A tyrosine on a strand of phytanoyl-CoA dioxygenase from Aspergillus oryzae marked this site, touched by both a strand and the helix of a 71-residue minibinder. All structures and binding outcomes here were computed, and none came from an assay.

Target: MCYLYIGVVTSPKRKRLTESSKPWPHQDQDPESPGFRCLQGLVNLNPGGPDDGGLIVCKGGHKFSEQFHREMADEPRIPAWTKEWFGFTENGMKWLKDHGLEWEKVCVEPGDLIVWDSRTPHYNVPPTGKNDRLAVYTCYMPVADASQEDLIKKKEAFEKRLGTTHWPNAQHVAPTNIAMRDGAPCPKAREVPVEEPVLGERAFRLTGIPYIKQEA

Starting binder: DETFIVAAEVVVENKDDNVLFVDLKVEEKDGRITITATVYYDVGDDIEEKTTTVSVPSGDDNPILPILLLI

Predicted structure:
Amino acid sequence: MCYLYIGVVTSPKRKRLTESSKPWPHQDQDPESPGFRCLQGLVNLNPGGPDDGGLIVCKGGHKFSEQFHREMADEPRIPAWTKEWFGFTENGMKWLKDHGLEWEKVCVEPGDLIVWDSRTPHYNVPPTGKNDRLAVYTCYMPVADASQEDLIKKKEAFEKRLGTTHWPNAQHVAPTNIAMRDGAPCPKAREVPVEEPVLGERAFRLTGIPYIKQEA
Amino acid sequence: DETFIVAAEVVVENKDDNVLFVDLKVEEKDGRITITATVYYDVGDDIEEKTTTVSVPSGDDNPILPILLLI
Repeated sequence: MCYLYIGVVTSPKRKRLTESSKPWPHQDQDPESPGFRCLQGLVNLNPGGPDDGGLIVCKGGHKFSEQFHREMADEPRIPAWTKEWFGFTENGMKWLKDHGLEWEKVCVEPGDLIVWDSRTPHYNVPPTGKNDRLAVYTCYMPVADASQEDLIKKKEAFEKRLGTTHWPNAQHVAPTNIAMRDGAPCPKAREVPVEEPVLGERAFRLTGIPYIKQEA
Repeated sequence: DETFIVAAEVVVENKDDNVLFVDLKVEEKDGRITITATVYYDVGDDIEEKTTTVSVPSGDDNPILPILLLI
């Protein structure tokens, strides 16, 4: 039996900045960094049908990213939460439509894996029914593109069992994993796993730790 | 031949916005990976929980296994 708890914990404070019934189309790659960066994804755990919350993507849109940002360079830029976030304006959405791109809700069953290029325009719709959206968000990045500083930060978060965002280059690390209720630690919350995980070589390589240069 | 690094983050969203936290358990047995998620909810005077279990095949052809072992 293997029990693994890395980097992780959803927070009830993941309330969106707004109560989001509104589309929020974006891509998660800096327009000034053209070409492939990473694959984003999710492992889906609950049913995600057409009326459930989930992911809506602009199918094939990643192929148009360089053309879009070249032709729409003068469009006013929505302020980004991070450097690698780009929000689409109404004119940007029209551009995508005029180039024949269509939006699709990605319907999923428990256990499905969804993967997309970080240049893909997308957004989430909130759940409106009884099915919670329960997913493990992932992001895969070539190790050659990660700096030694980023790999060291990732190792530290891993060793400390701290929750992070799903960005492999350590965009945000939670200060603690303890869930709170009524101003106190929730009695059922844990800071550590019930059983320490044992990683095989393949899984351990994905942490990036083997690629940190050692001082001789 | 290309080598990747990965990070993962558990996300739960519901209509009532009352999720406290989620516990995950990942087991590999008999060529299958079983993921058990327990979601804890604040319902005012108490904490309720709901458990979801998903089982997927493990193997070299299934990319899910390496991801789930990092969670």

That tyrosine was target Y140. The binder's first strand paired with the target backbone from R133 to V143, and its helix lay against target L113, Y140 and L206. The starting binder was the first lead.

## Mutant 1

I5V/E27Y/D45E was predicted to be affinity-neutral and was not kept. The shorter V5, in the first strand, retained its backbone hydrogen bond to target M141 and traded packing on M141 and L206 for K154. Neither Y27 nor E45 held a steady contact.

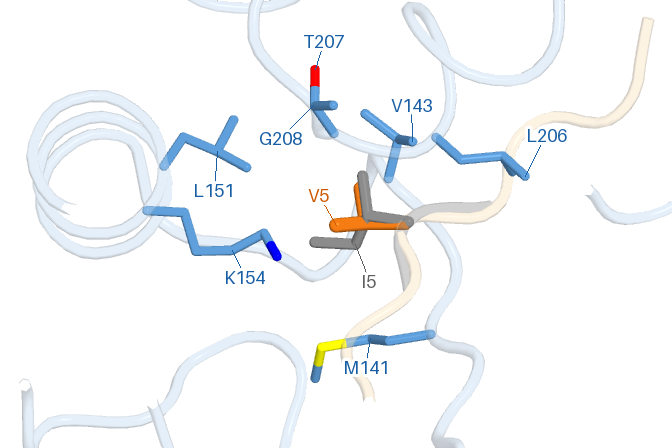
I5V near target M141, V143 and K154, with the old side chain gray, the new one orange and target residues blue. In every panel, a dashed line is a polar contact in that particular model; the text counts only contacts that most of the models share.

## Mutant 2

Versus the current lead, I35D/G44W/P66W was predicted to bind worse. Binder I35 had touched target L45, G44 had hydrogen-bonded to R181, and P66 had rested on R202 and L206. The mutant could not be placed with confidence, so a charge beside leucine and the two bulky rings were only suspects.

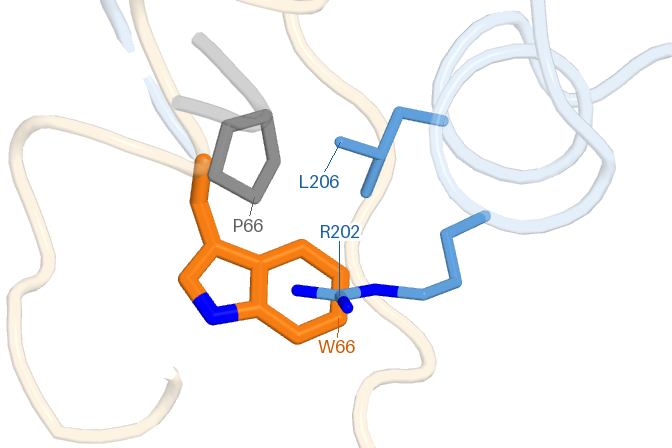
P66W with target R202 and L206.

## Mutant 3

For K15T/G44A/D46M, predicted binding was sharply up, and it became the current lead. Loop residue K15 had only grazed the target, whereas T15 packed against target D132 and hydrogen-bonded to it. A44 and M46 gave up backbone bonds to target R181. The short polar threonine plausibly helped, though it was not tested alone.

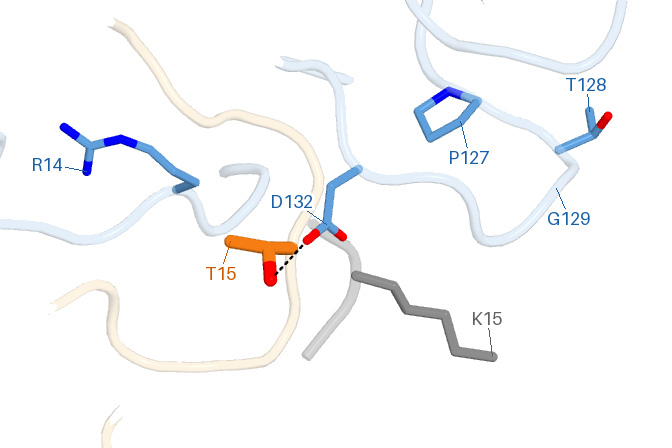
K15T with target P127, T128, G129 and D132.

## Mutant 4

Applying I5F/V22L/I35W/V54M lowered predicted binding. Binder F5 reached further, to target A146, L151 and T207, and W35 added V43 and V136. However, L22 lost a backbone bond to target V8, and binder E9 lost its hydrogen bonds to target H166. The extra bulk may have disturbed the fit along the strands.

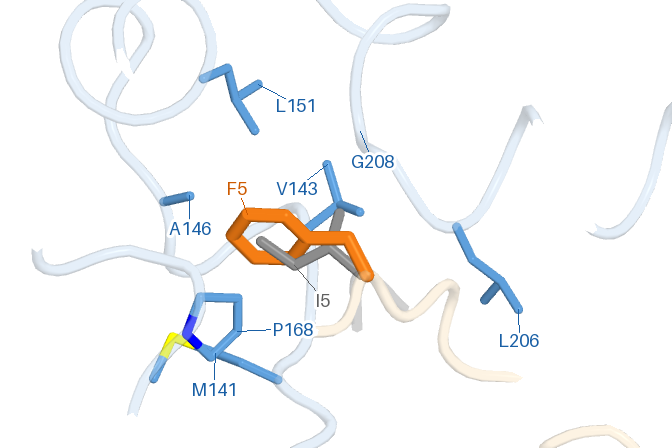
I5F with target M141, V143, A146 and L151.

## Mutant 5

V6A/E9A/I71F was affinity-enhancing in the model and became the current lead. Binder A6 kept valine's contacts with target Y140, K154 and L206, while A9 lost the hydrogen bonds to H166 but stayed paired with Y137. Terminal F71 exchanged target V8 for Y5. A smaller residue at 6 or an aromatic terminus may have fitted better.

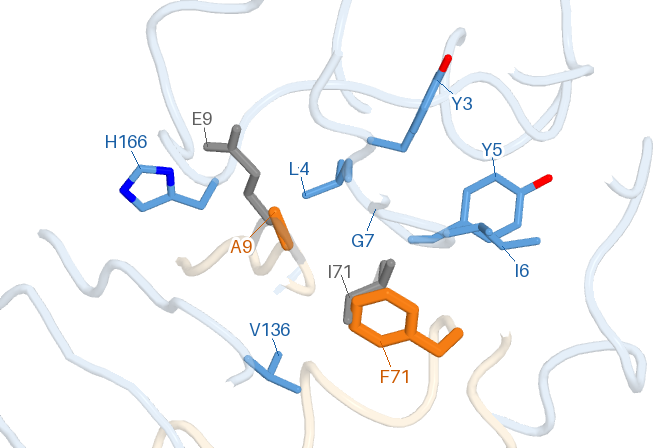
E9A/I71F with target Y5, I6, V136 and H166.

## Mutant 6

Against the current lead, A37Y/L65V/F71L was predicted to bind far worse. Binder L71 kept target V136 but lost Y5 and I6, and V65 lost a faint contact with V43. Y37 gained packing on target L45 and L134 and a hydrogen bond to N46, yet its ring may have crowded a space suited to alanine.

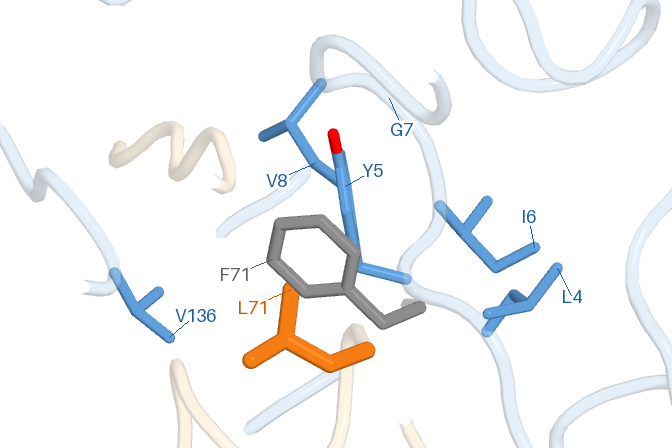
F71L with target Y5, I6 and V136.

## Mutant 7

Predicted binding was down for A6V/A7F/I64L. Restoring binder V6 changed none of that position's contacts. F7 added packing on target C139 and T165, while helix residue L64 exchanged T138 and C139 for L113 and gained a backbone bond to Y140. The paired strand may have had little room for larger side chains.

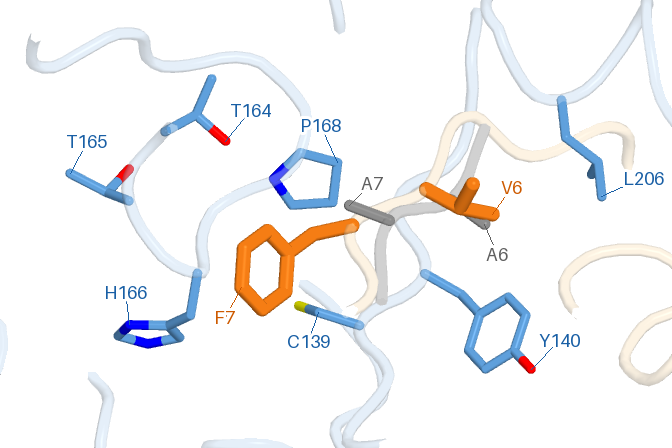
A7F/A6V with target C139, Y140, H166 and P168.

## Mutant 8

With A9D/N14R/L70H/F71M applied, predicted binding went down. Binder L70 had packed on target Y5, F158, L199 and T207, and F71 on Y5, I6 and V136, but neither replacement held a steady contact. D9 lost target H166, and the pose shifted. R14's new salt bridge to target D132 apparently could not offset the lost hydrophobic packing.

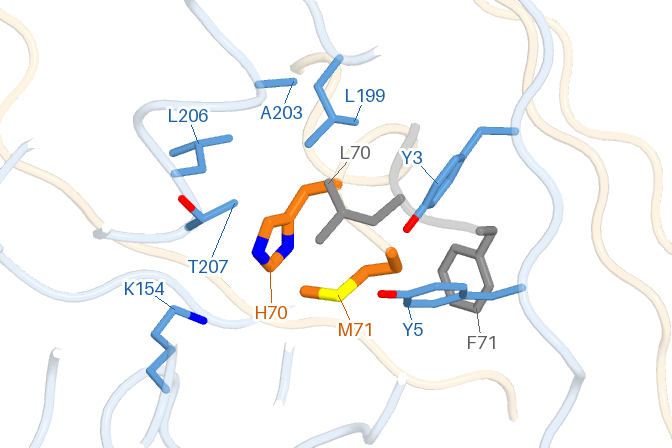
L70H/F71M with target Y5, L199 and T207.

## Mutant 9

A8V/F21L/L24Y/L69Y was strongly affinity-reducing in the model. Binder V8 pressed on target V136 and T138, which alanine had only brushed. L21 lost target C186 and A189, Y69 lost A203, and Y24 remained peripheral. Crowding at 8 or removal of the broad ring at 21 could have contributed.

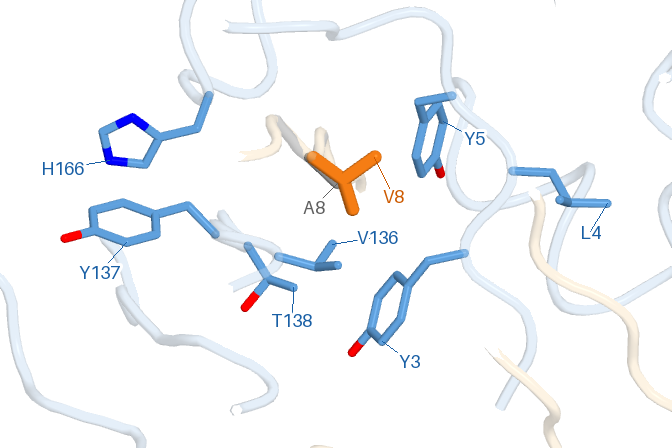
A8V with target V136, Y137 and T138.

## Mutant 10

Compared with the current lead, E13K/T15E/L69I was expected to bind much worse. Binder K13 kept its backbone bond to target R133 but lost the salt bridge to R14. E15 moved from target P127 and T128 to G129, while I69 still touched A203. A positive charge near the target's arginines was a likely liability.

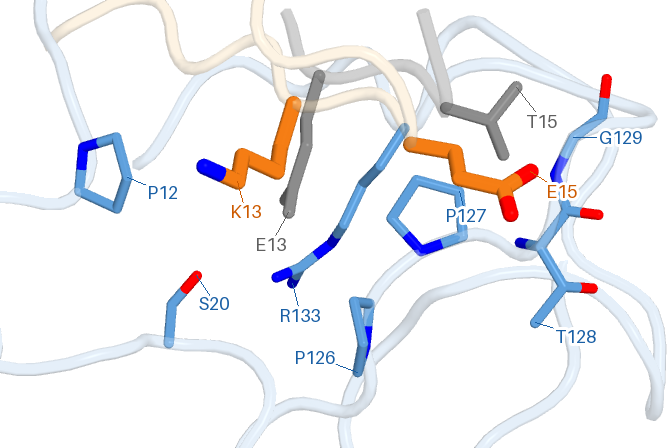
E13K/T15E with target P127, G129 and R133.

## Mutant 11

For F4E/A8S/A9L, predicted binding was far down. Binder F4 had covered target F36, Y140, M141 and P142, a largely nonpolar patch that glutamate hardly reached. S8 touched target T138, L9 turned from H166 toward T10 and S11, and the pose shifted. Losing the aromatic cover seemed the simplest explanation.

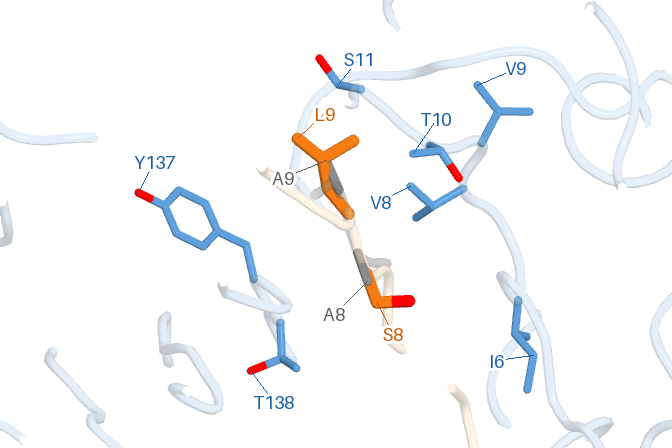
A9L/A8S with target T10, S11, Y137 and T138.

## Mutant 12

Introducing T15L/Y40E/P66F/F71K made predicted binding fall steeply. Binder L15 lost target P127 and T128, F66 lost R202 and A203, and K71 lost Y5, I6 and V136. E40 gained a salt bridge to target K188, which apparently did not compensate for packing lost in three places.

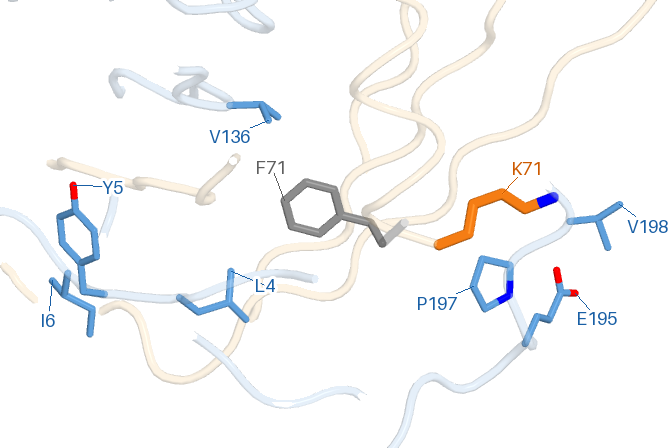
F71K with target Y5, I6, V136 and P197.

## Mutant 13

A6M/D60S/N62Q was computed to reduce affinity greatly. Binder M6 kept alanine's contacts with target Y140, K154 and L206, and loop positions 60 and 62 had barely met the target. Farther away, binder T15 and Y41 lost packing. The local contacts did not explain so large a drop.

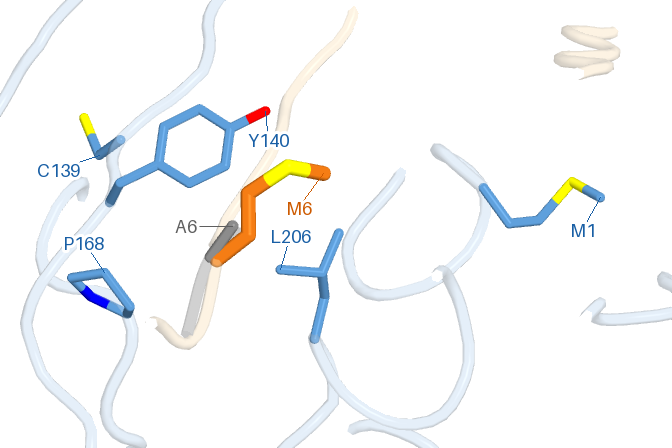
A6M with target Y140, P168 and L206.

## Mutant 14

Versus the current lead, A7S/A9E/M46T/P66D was predicted to bind better and replaced it. Binder S7 traded packing on target H166 and P168 for a hydrogen bond to K154, and the restored E9 touched Y5. T46 recovered a backbone bond to target R181, and D66 formed a salt bridge with R202. Matching polar groups to these basic residues probably helped, though no edit was isolated.

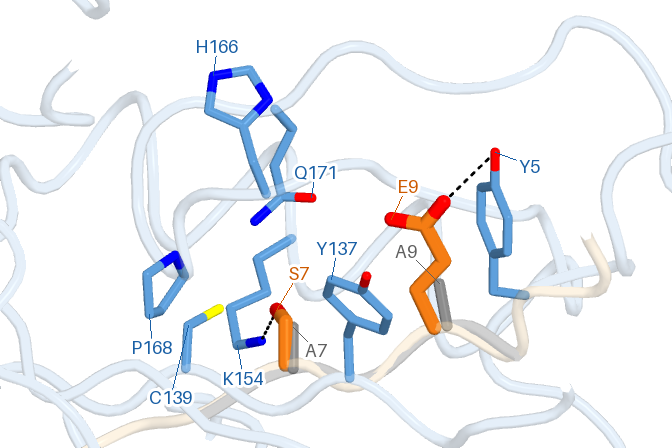
A7S/A9E with target Y5, Y137, C139 and K154.

## Mutant 15

Predicted binding was down for I5V/S7A/T52K/F71I. Binder A7 lost the hydrogen bond to target K154, and K52 lost the one to N46. V5 exchanged target P168 for G208, and I71 kept only V136. Since I5V had appeared in a neutral mutant, the missing hydrogen bonds seemed likelier causes.

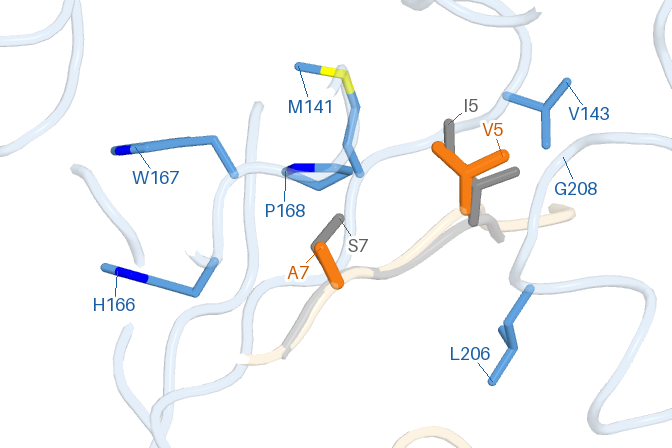
I5V/S7A with target M141, V143, H166 and P168.

## Mutant 16

With E13D/D23M/L65K/F71K applied, predicted binding stayed flat, and the current lead stood. Binder D13 preserved the salt bridge to target R133, M23 gained Y5, and K65 lost L113. K71 left target C2, Y3 and V136 for the like-charged R161. The terminal ring thus appeared dispensable in this combination.

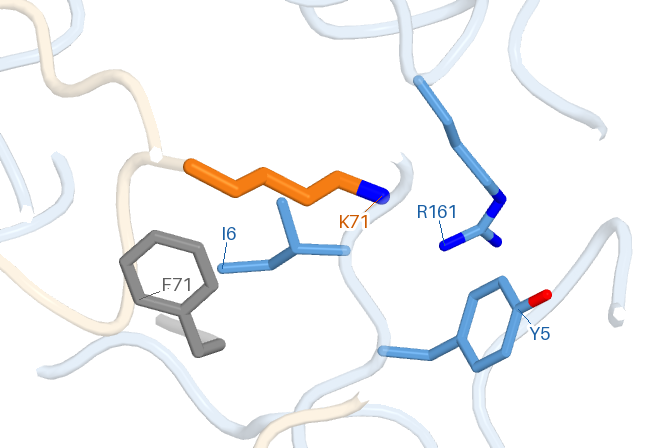
F71K with target Y5, I6 and R161, the old binder overlaid on the new pose.

## What the target wants

Mutant 14 was the best design, predicted to bind far better than the start and with a confidently modelled interface. It carried V6A/A7S/K15T/G44A/M46T/P66D/I71F in the sense of the successive leads, with position 46 having passed from aspartate through methionine to threonine and position 9 having returned to glutamate.

Final binder: DETFIASAEVVVENTDDNVLFVDLKVEEKDGRITITATVYYDVADTIEEKTTTVSVPSGDDNPILDILLLF

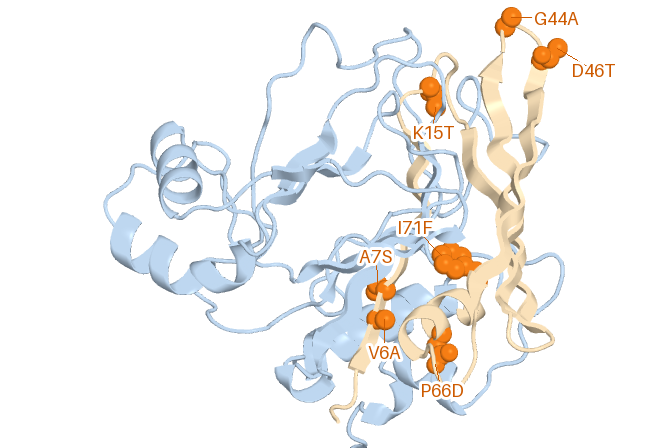
The final complex, with the target pale blue, the binder pale orange and side chains that differ from the start shown as orange spheres.

The predictions favored a first strand paired along target R133 to V143, with aromatic F4 over Y140, a mid-sized aliphatic residue at binder position 5, and small residues at 6 to 8, including serine at 7 for target K154. Hydrophobic I64, I67 and L70 seated the helix, and F21 covered target A179, C186 and A189. Phenylalanine at 71 was retained but not always needed.

Around that core, they favored acids at binder 13 and 66 for target R133 and R202, threonine at 15 beside target D132, and threonine at 46 and 52 near target R181 and N46. Mutants with large rings at binder 5, 7, 37 or 66, a positive charge at 13, or polar replacements for F4 or L70 all fared worse. Every edit came in a group, so these preferences remain inferences.